The target is a DUF600 domain-containing protein.

Target sequence: MTYEDLYRRIAQIVFSCGPKGARELIVKAELFADDEGGEYQFDYLDENGEPDWFEPDAQAIGDLTEALKDFQQYFVDNEMTEGKPVWNKCIVVINVPEESISIDVQYE

Starting nanobody (VHH), numbered sequentially along the chain rather than by an antibody scheme: QLQLVESGGGLVQAGGSLRLSCTASGSTFLMGWFRQGPGKEREFVAYIIWFIGNTYYADSVKGRFTISRDNAKNTLYLQMNSLKSEDTAVYYCAARPPGRLPASVWGKGTRVTVSS

All the structures and binding effects described here were predicted by computation, and none was measured.

## Variant 1: L30→I, I52→N, S104→D

The binder changes L30→I, I52→N and S104→D were together expected to hurt binding. In the starting design, L30 had rested against target I26 and D43, I52 had lain on target I91 and D104, and S104 had only grazed target P51. The model could not place the variant reliably, so there were no new contacts to explain the loss. The starting design remained the parent sequence, the one on which the next changes were made.

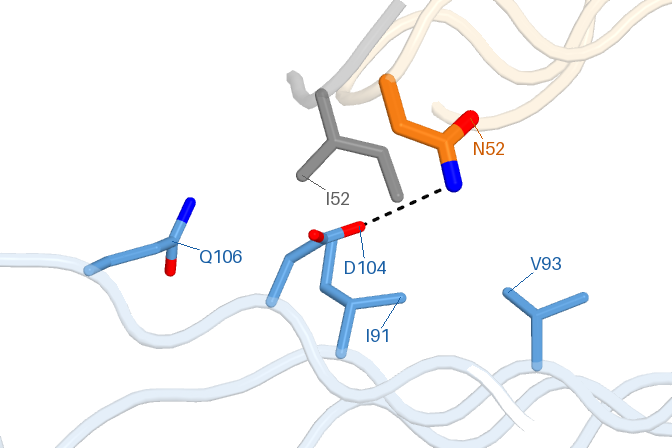
Binder change I52→N near target I91, V93, D104 and Q106, with the old side chain in gray, the new one in orange and target residues in blue. In every panel, a dashed line is a polar contact in that particular model; the text goes by what most predictions agree on, which may be fewer bonds.

## Variant 2: F29→Y, F51→V

With F29→Y and F51→V, the nanobody was less likely to bind, by the model. Binder F29 had sat among target I26, K28, Q41 and I91, while F51 had made only glancing contact. An added hydroxyl may have fitted poorly at position 29, but the variant had no dependable bound structure, and neither change was tested alone. Both were dropped.

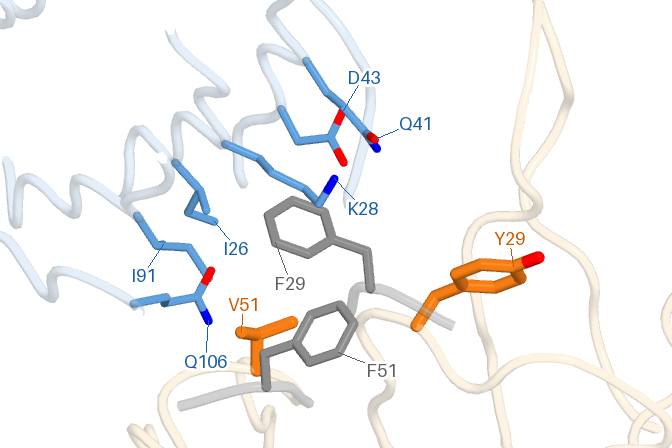
F29→Y and F51→V laid onto the parent sequence's pose, with target I26, K28, Q41 and I91.

## Variant 3: P98→D

The single change P98→D, in the binder's CDR3 loop, was predicted to boost binding greatly. Proline had hardly reached target Q41, whereas aspartate formed a salt bridge with target K28. Giving that lysine a polar partner probably explained much of the gain.

Nearby contacts also shifted. Binder I49, R96 and R100 gained packing against target V93, D43 and Q41, respectively, while R100 lost its salt bridge to target E55 and L101 left target W53. This variant became the parent sequence.

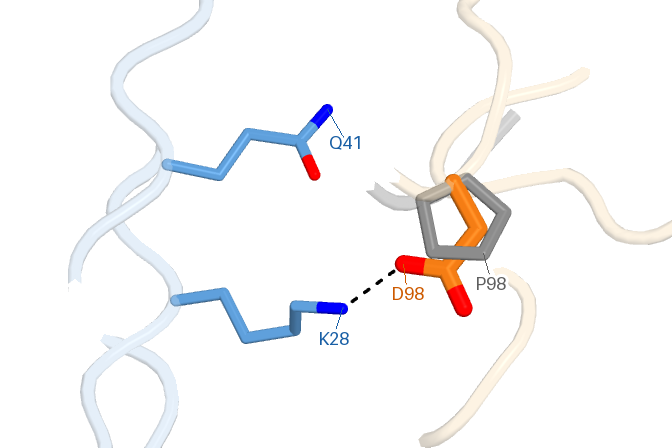
P98→D beside target K28 and Q41.

## Variant 4: F51→E, P102→S, S104→T

Combining F51→E, P102→S and S104→T was expected to help. In the parent sequence, F51 had leaned on target K28 and I91, and P102 on target W53; their replacements made little contact. T104 kept the serine's hydrogen bond to the backbone of target P51.

The benefit may have been indirect, since binder R100 regained its salt bridge to target E55 and L101 settled against target W53 and E55, although some packing was lost elsewhere. All three changes were carried forward.

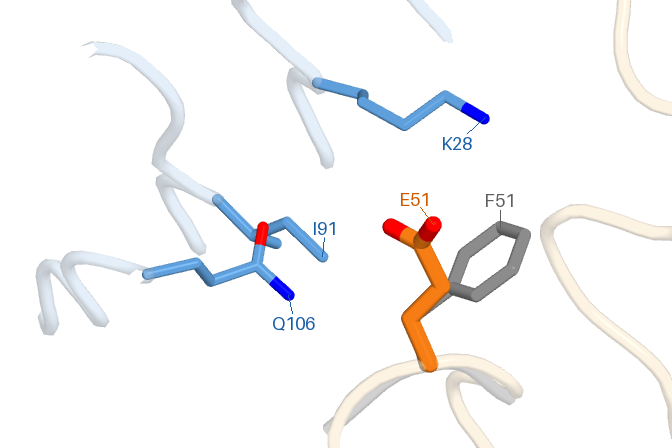
F51→E with target K28, I91 and Q106.

## Variant 5: D98→N

D98→N left predicted binding about the same. The salt bridge to target K28 became a hydrogen bond, which suggested that a polar partner for this lysine mattered more than a full negative charge. The parent sequence kept D98.

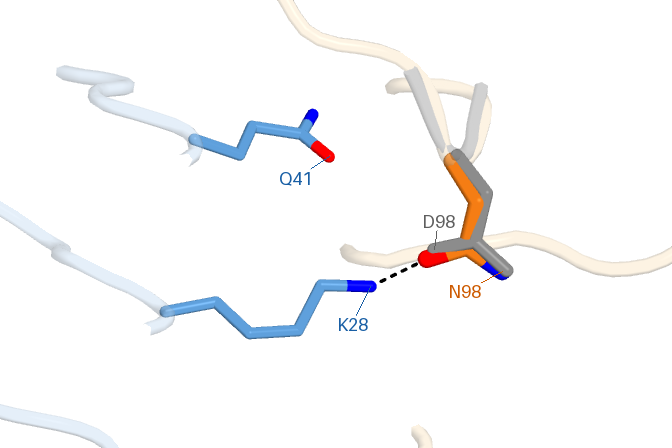
D98→N next to target K28 and Q41.

## Variant 6: Y47→H, I52→L, P97→L

Together, Y47→H, I52→L and P97→L were predicted to diminish binding sharply. The direct contacts explained little: H47 lost packing on target E24 but kept the hydrogen bond to it, and L52 and L97 retained their predecessors' partners. Elsewhere, binder F29 drew away from target Q41 and D43, and L30 from D43. Removing a rigid proline could have unsettled these neighbors, but that effect was not isolated. The variant was set aside.

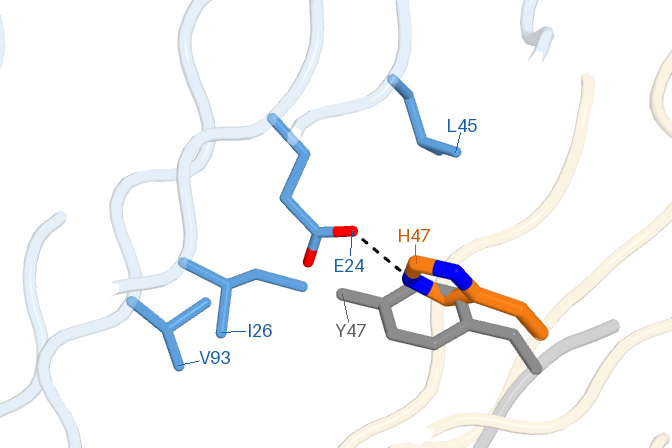
Y47→H among target E24, I26, L45 and V93.

## Variant 7: Y47→N, R96→I

A variant carrying Y47→N and R96→I was far less likely to bind, by the model. The short asparagine gave up tyrosine's hydrogen bond to target E24 and its packing on E24 and L45. Binder I96 still lay against target D43, P51 and D52, but lacked arginine's salt bridge to D43 and its contact with target W53. Either loss could have been costly, and neither change was kept.

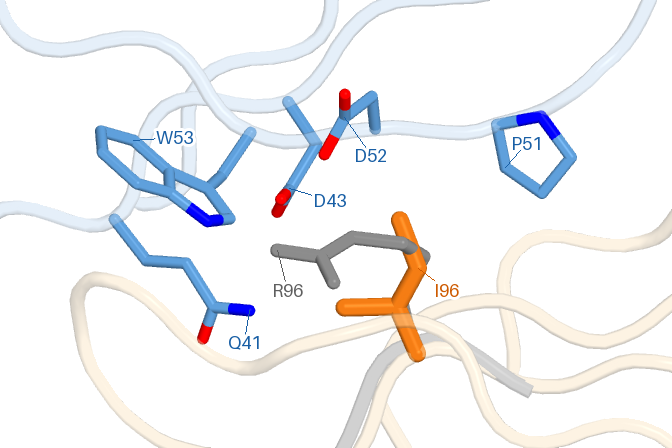
R96→I with target D43, P51, D52 and W53.

## Variant 8: G99→Q, T104→H

G99→Q with T104→H was expected to hurt considerably. Position 99 kept its backbone hydrogen bond to target Q41, while H104 rested on target P51 without threonine's hydrogen bond. Binder Y47 also lost its hydrogen bond to target E24, and F34 and R96 each lost some packing. The two larger side chains may have shifted how the nanobody sat. The parent sequence stayed as it was.

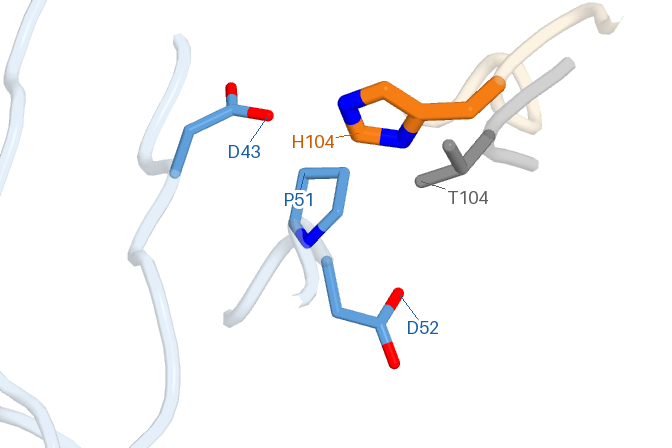
T104→H near target D43, P51 and D52.

## Variant 9: F29→Y, L30→F

The CDR1 changes F29→Y and L30→F were predicted to diminish binding severely. Binder F29 and L30 had shared target I26 and D43, with F29 also reaching target K28 and Q41. No trustworthy placement emerged for the variant, and it was discarded. Both variants containing Y29 had now fared poorly, consistent with a snug site, although each carried a second change.

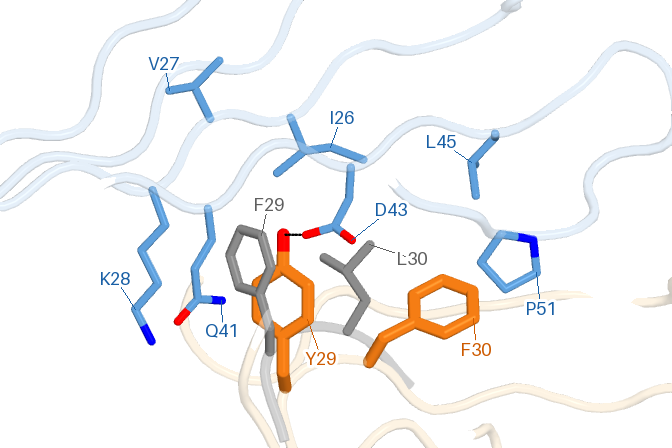
F29→Y and L30→F with target I26, K28, Q41 and D43.

## Variant 10: I49→N

On its own, I49→N made the nanobody much less likely to bind, by the model. Isoleucine had packed against target I26 and I91, two hydrophobic strand residues that asparagine scarcely reached. The likely cost was the loss of nonpolar cover over this patch. A new salt bridge from binder E51 to target K28 did not compensate, and I49 was retained.

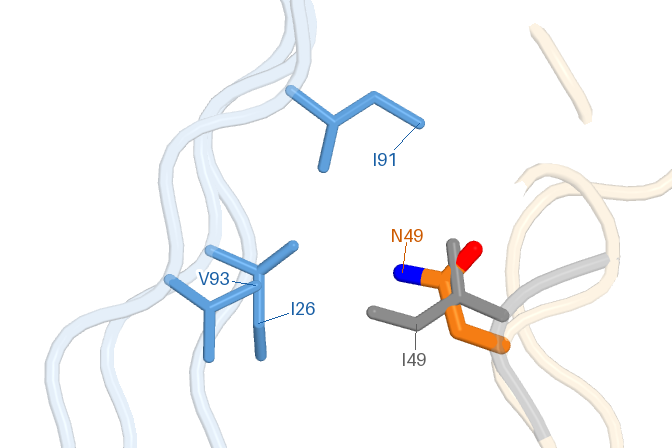
I49→N facing target I26, I91 and V93.

## Variant 11: Y47→E, D98→Y

The pair Y47→E and D98→Y was expected to hurt binding. Where binder Y47 had hydrogen-bonded to target E24 and covered target L45, glutamate brought a like charge close to E24. Binder Y98 lay against target K28 in place of the salt bridge, and L30 lost its packing. Both changes plausibly worsened the charge match, and neither was adopted.

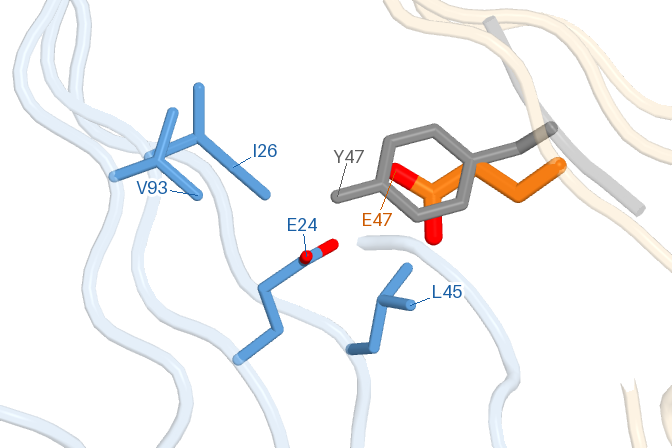
Y47→E beside target E24, I26, L45 and V93.

## Variant 12: M31→A, I52→T, L101→G

Making M31→A, I52→T and L101→G together had little effect on predicted binding. Position 31 had no lasting contact with the target in either form. T52 stayed on target D104 but let go of target I91, and G101 gave up leucine's packing on target W53 and E55. Those contacts appeared dispensable here, unless the changes offset one another. The parent sequence was unchanged.

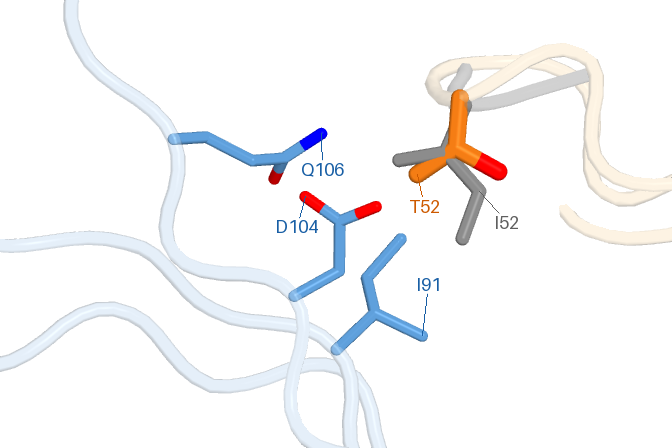
I52→T with target I91, D104 and Q106.

## Variant 13: I49→D

I49→D was predicted to diminish binding steeply, and the model found no convincing way to seat the variant. Aspartate is costly to strip of water, so it was probably a poor substitute for an isoleucine lying on target I26 and I91. As with asparagine, the result pointed to a need for hydrophobic character at binder position 49, and isoleucine stayed.

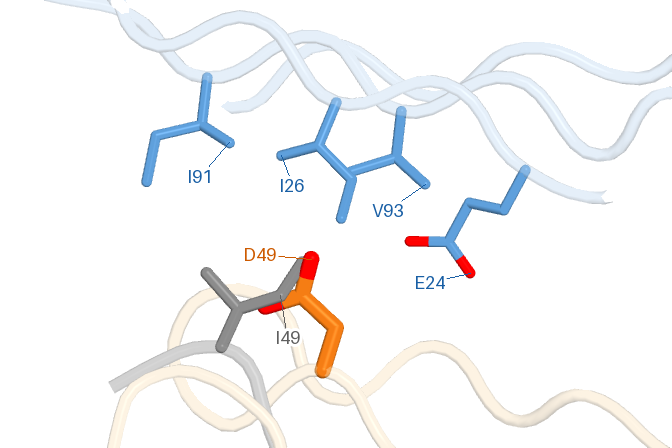
I49→D near target E24, I26, I91 and V93.

## Variant 14: R96→L, R100→P, L101→G

Three CDR3 changes, R96→L, R100→P and L101→G, were expected to hurt greatly. The salt bridges from binder R96 to target D43 and from R100 to target E55 both disappeared. So did the packing of R96 and L101 on target W53, and of R100 on target Y40. The loop seemed to have lost its hold on this acidic and aromatic surface, and the variant was not kept.

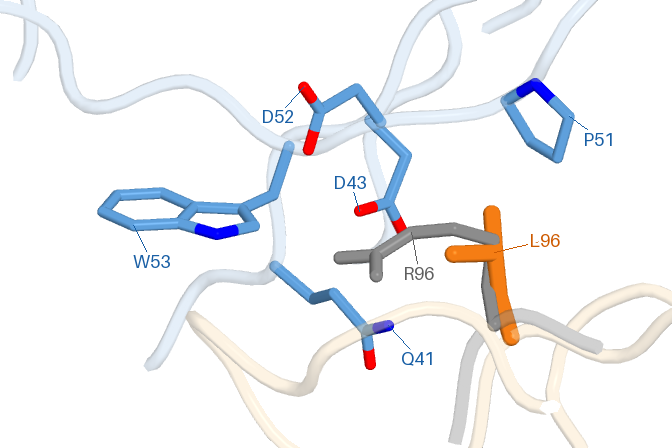
R96→L among target D43, P51, D52 and W53.

## Variant 15: N54→Y, L101→R

With N54→Y and L101→R, the nanobody was more likely to bind, by the model. Binder N54, in CDR2, had made no consistent contact, but tyrosine reached far enough to hydrogen-bond to target E24 and lie against target V93. R101 preserved the packing on target W53 and added a salt bridge to target E55.

Each new side chain offered both a packing surface and a polar tip, which may have suited these mixed sites, though their shares of the gain were not separated. This variant became the parent sequence.

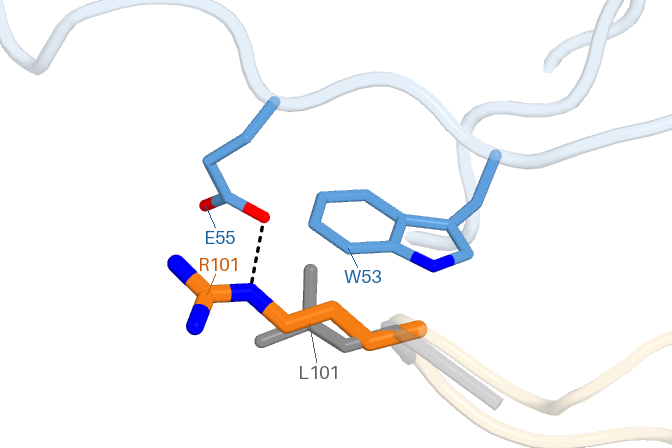
L101→R beside target W53 and E55.

## Variant 16: E51→N, R96→L, R101→G

The combination of E51→N, R96→L and R101→G was predicted to diminish binding strongly. Position 51 made little contact before or after. Of arginine's partners, L96 kept only target P51, while G101 lost the salt bridge to target E55, and neither residue packed against target W53. These CDR3 losses probably outweighed some extra packing by binder Y54. None of the changes went forward.

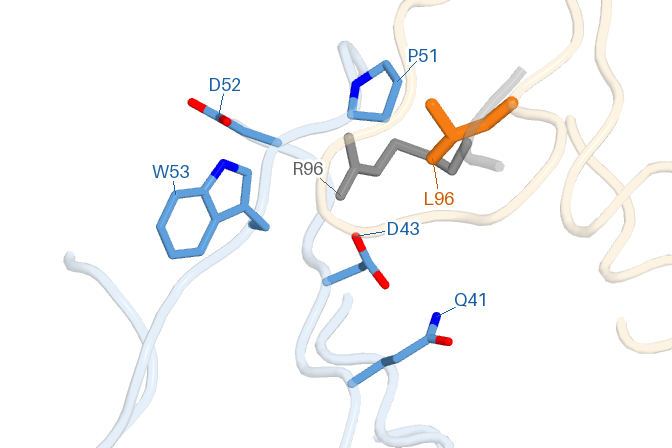
R96→L with target Q41, D43, P51, D52 and W53.

## Variant 17: Y56→M

Y56→M was expected neither to help nor to hurt appreciably. Methionine rested on target E24 as tyrosine had, although binder F44 slipped off target L45. An aromatic ring therefore seemed unnecessary at position 56, but the parent sequence kept Y56.

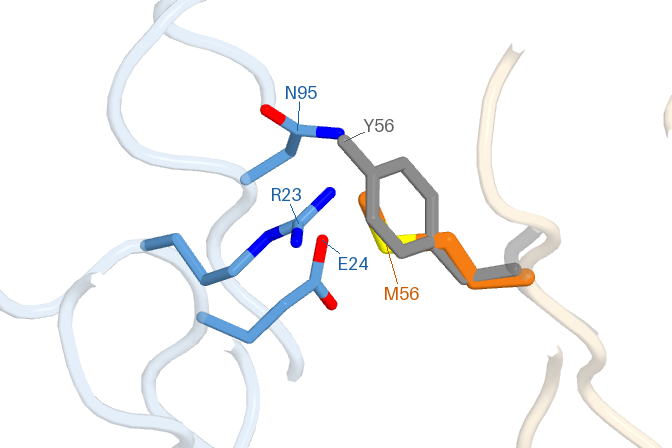
Y56→M near target R23, E24 and N95.

## Variant 18: E51→N, R100→P, R101→G

After E51→N, R100→P and R101→G, the nanobody was less likely to bind, by the model. Position 51 stayed marginal, but the salt bridges to target E55 were lost, along with R101's packing on target W53. The penalty was smaller than in variant 16, which shared two of these changes but replaced R96 instead of R100. That comparison suggested that R96 was the more important arginine. The parent sequence was retained.

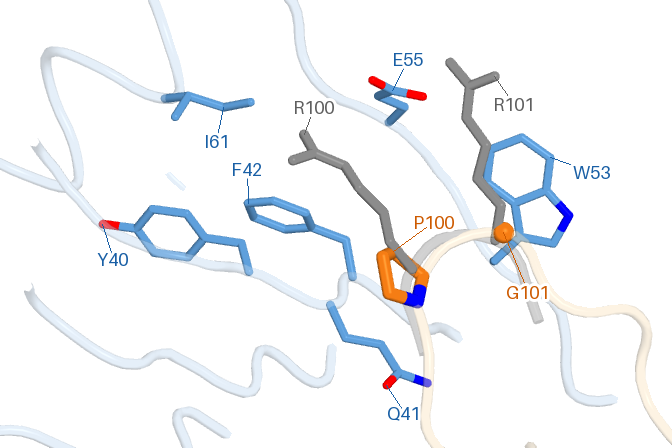
R100→P and R101→G with target Y40, Q41, W53 and E55.

## Variant 19: L30→R, P97→N, D98→H

L30→R, P97→N and D98→H were together expected to hurt badly. In the parent sequence, L30 had covered target I26 and D43, the P97 backbone had hydrogen-bonded to target Q41, and D98 had paired with target K28. A long, charged side chain may have fitted poorly against I26, but the variant's placement was too uncertain to assign a cause. It was not taken forward.

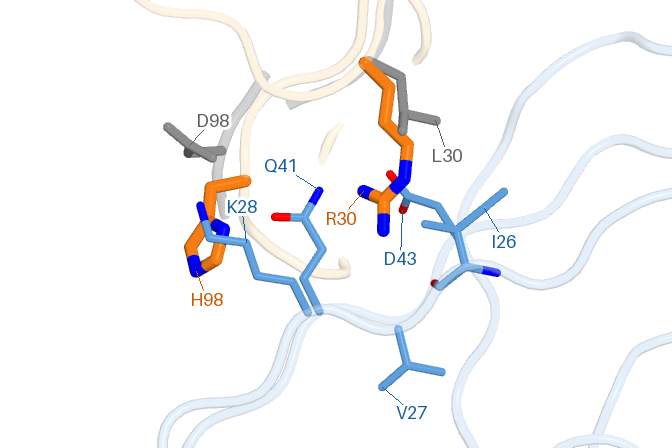
L30→R and D98→H laid onto the parent sequence's pose, with target I26, K28, Q41 and D43.

## The resulting design and the target's preferences

The best design overall was variant 15, which was far more likely to bind than the starting nanobody, by the model. It carried F51→E, N54→Y, P98→D, L101→R, P102→S and S104→T, and its interface was predicted with confidence.

Final sequence: QLQLVESGGGLVQAGGSLRLSCTASGSTFLMGWFRQGPGKEREFVAYIIWEIGYTYYADSVKGRFTISRDNAKNTLYLQMNSLKSEDTAVYYCAARPDGRRSATVWGKGTRVTVSS

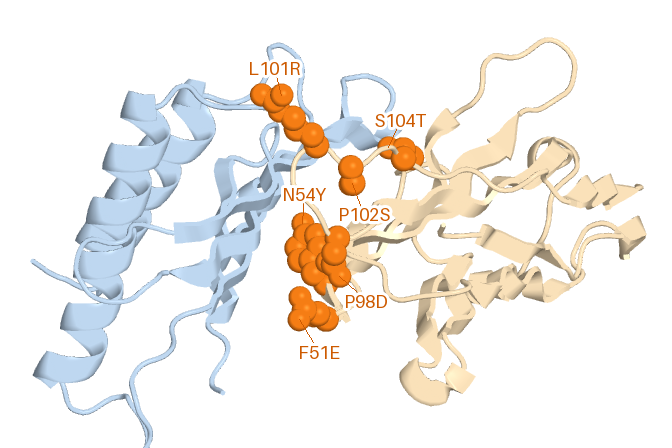
The whole final complex, with the target in pale blue, the binder in pale orange and the side chains that differ from the start as orange spheres.

The predictions favored hydrophobic cover over the target's strands. The clearest case was binder I49 on target I26 and I91, where both asparagine and aspartate were strongly disfavored. Binder F29 and L30 covered the adjoining surface, and Y47 combined packing on target L45 with a hydrogen bond to target E24. Every variant that altered one of these three fared worse, though always with other changes present.

Around that patch, the predictions favored partners for the target's charged side chains. Target K28 was served about equally by aspartate or asparagine at binder position 98, and far less well by proline. Arginine suited binder position 96, against target D43 and W53, and positions 100 and 101, near target E55. A tyrosine at binder position 54, reaching target E24 and V93, was favored jointly with R101. Binder position 56 tolerated methionine, and position 52 appeared to tolerate threonine.

The model thus argued against small polar or acidic residues at binder position 49 and, less directly, against extra bulk at 29, 30, 99 and 104, an acid facing target E24, and the loss of R96 or of both arginines near target E55.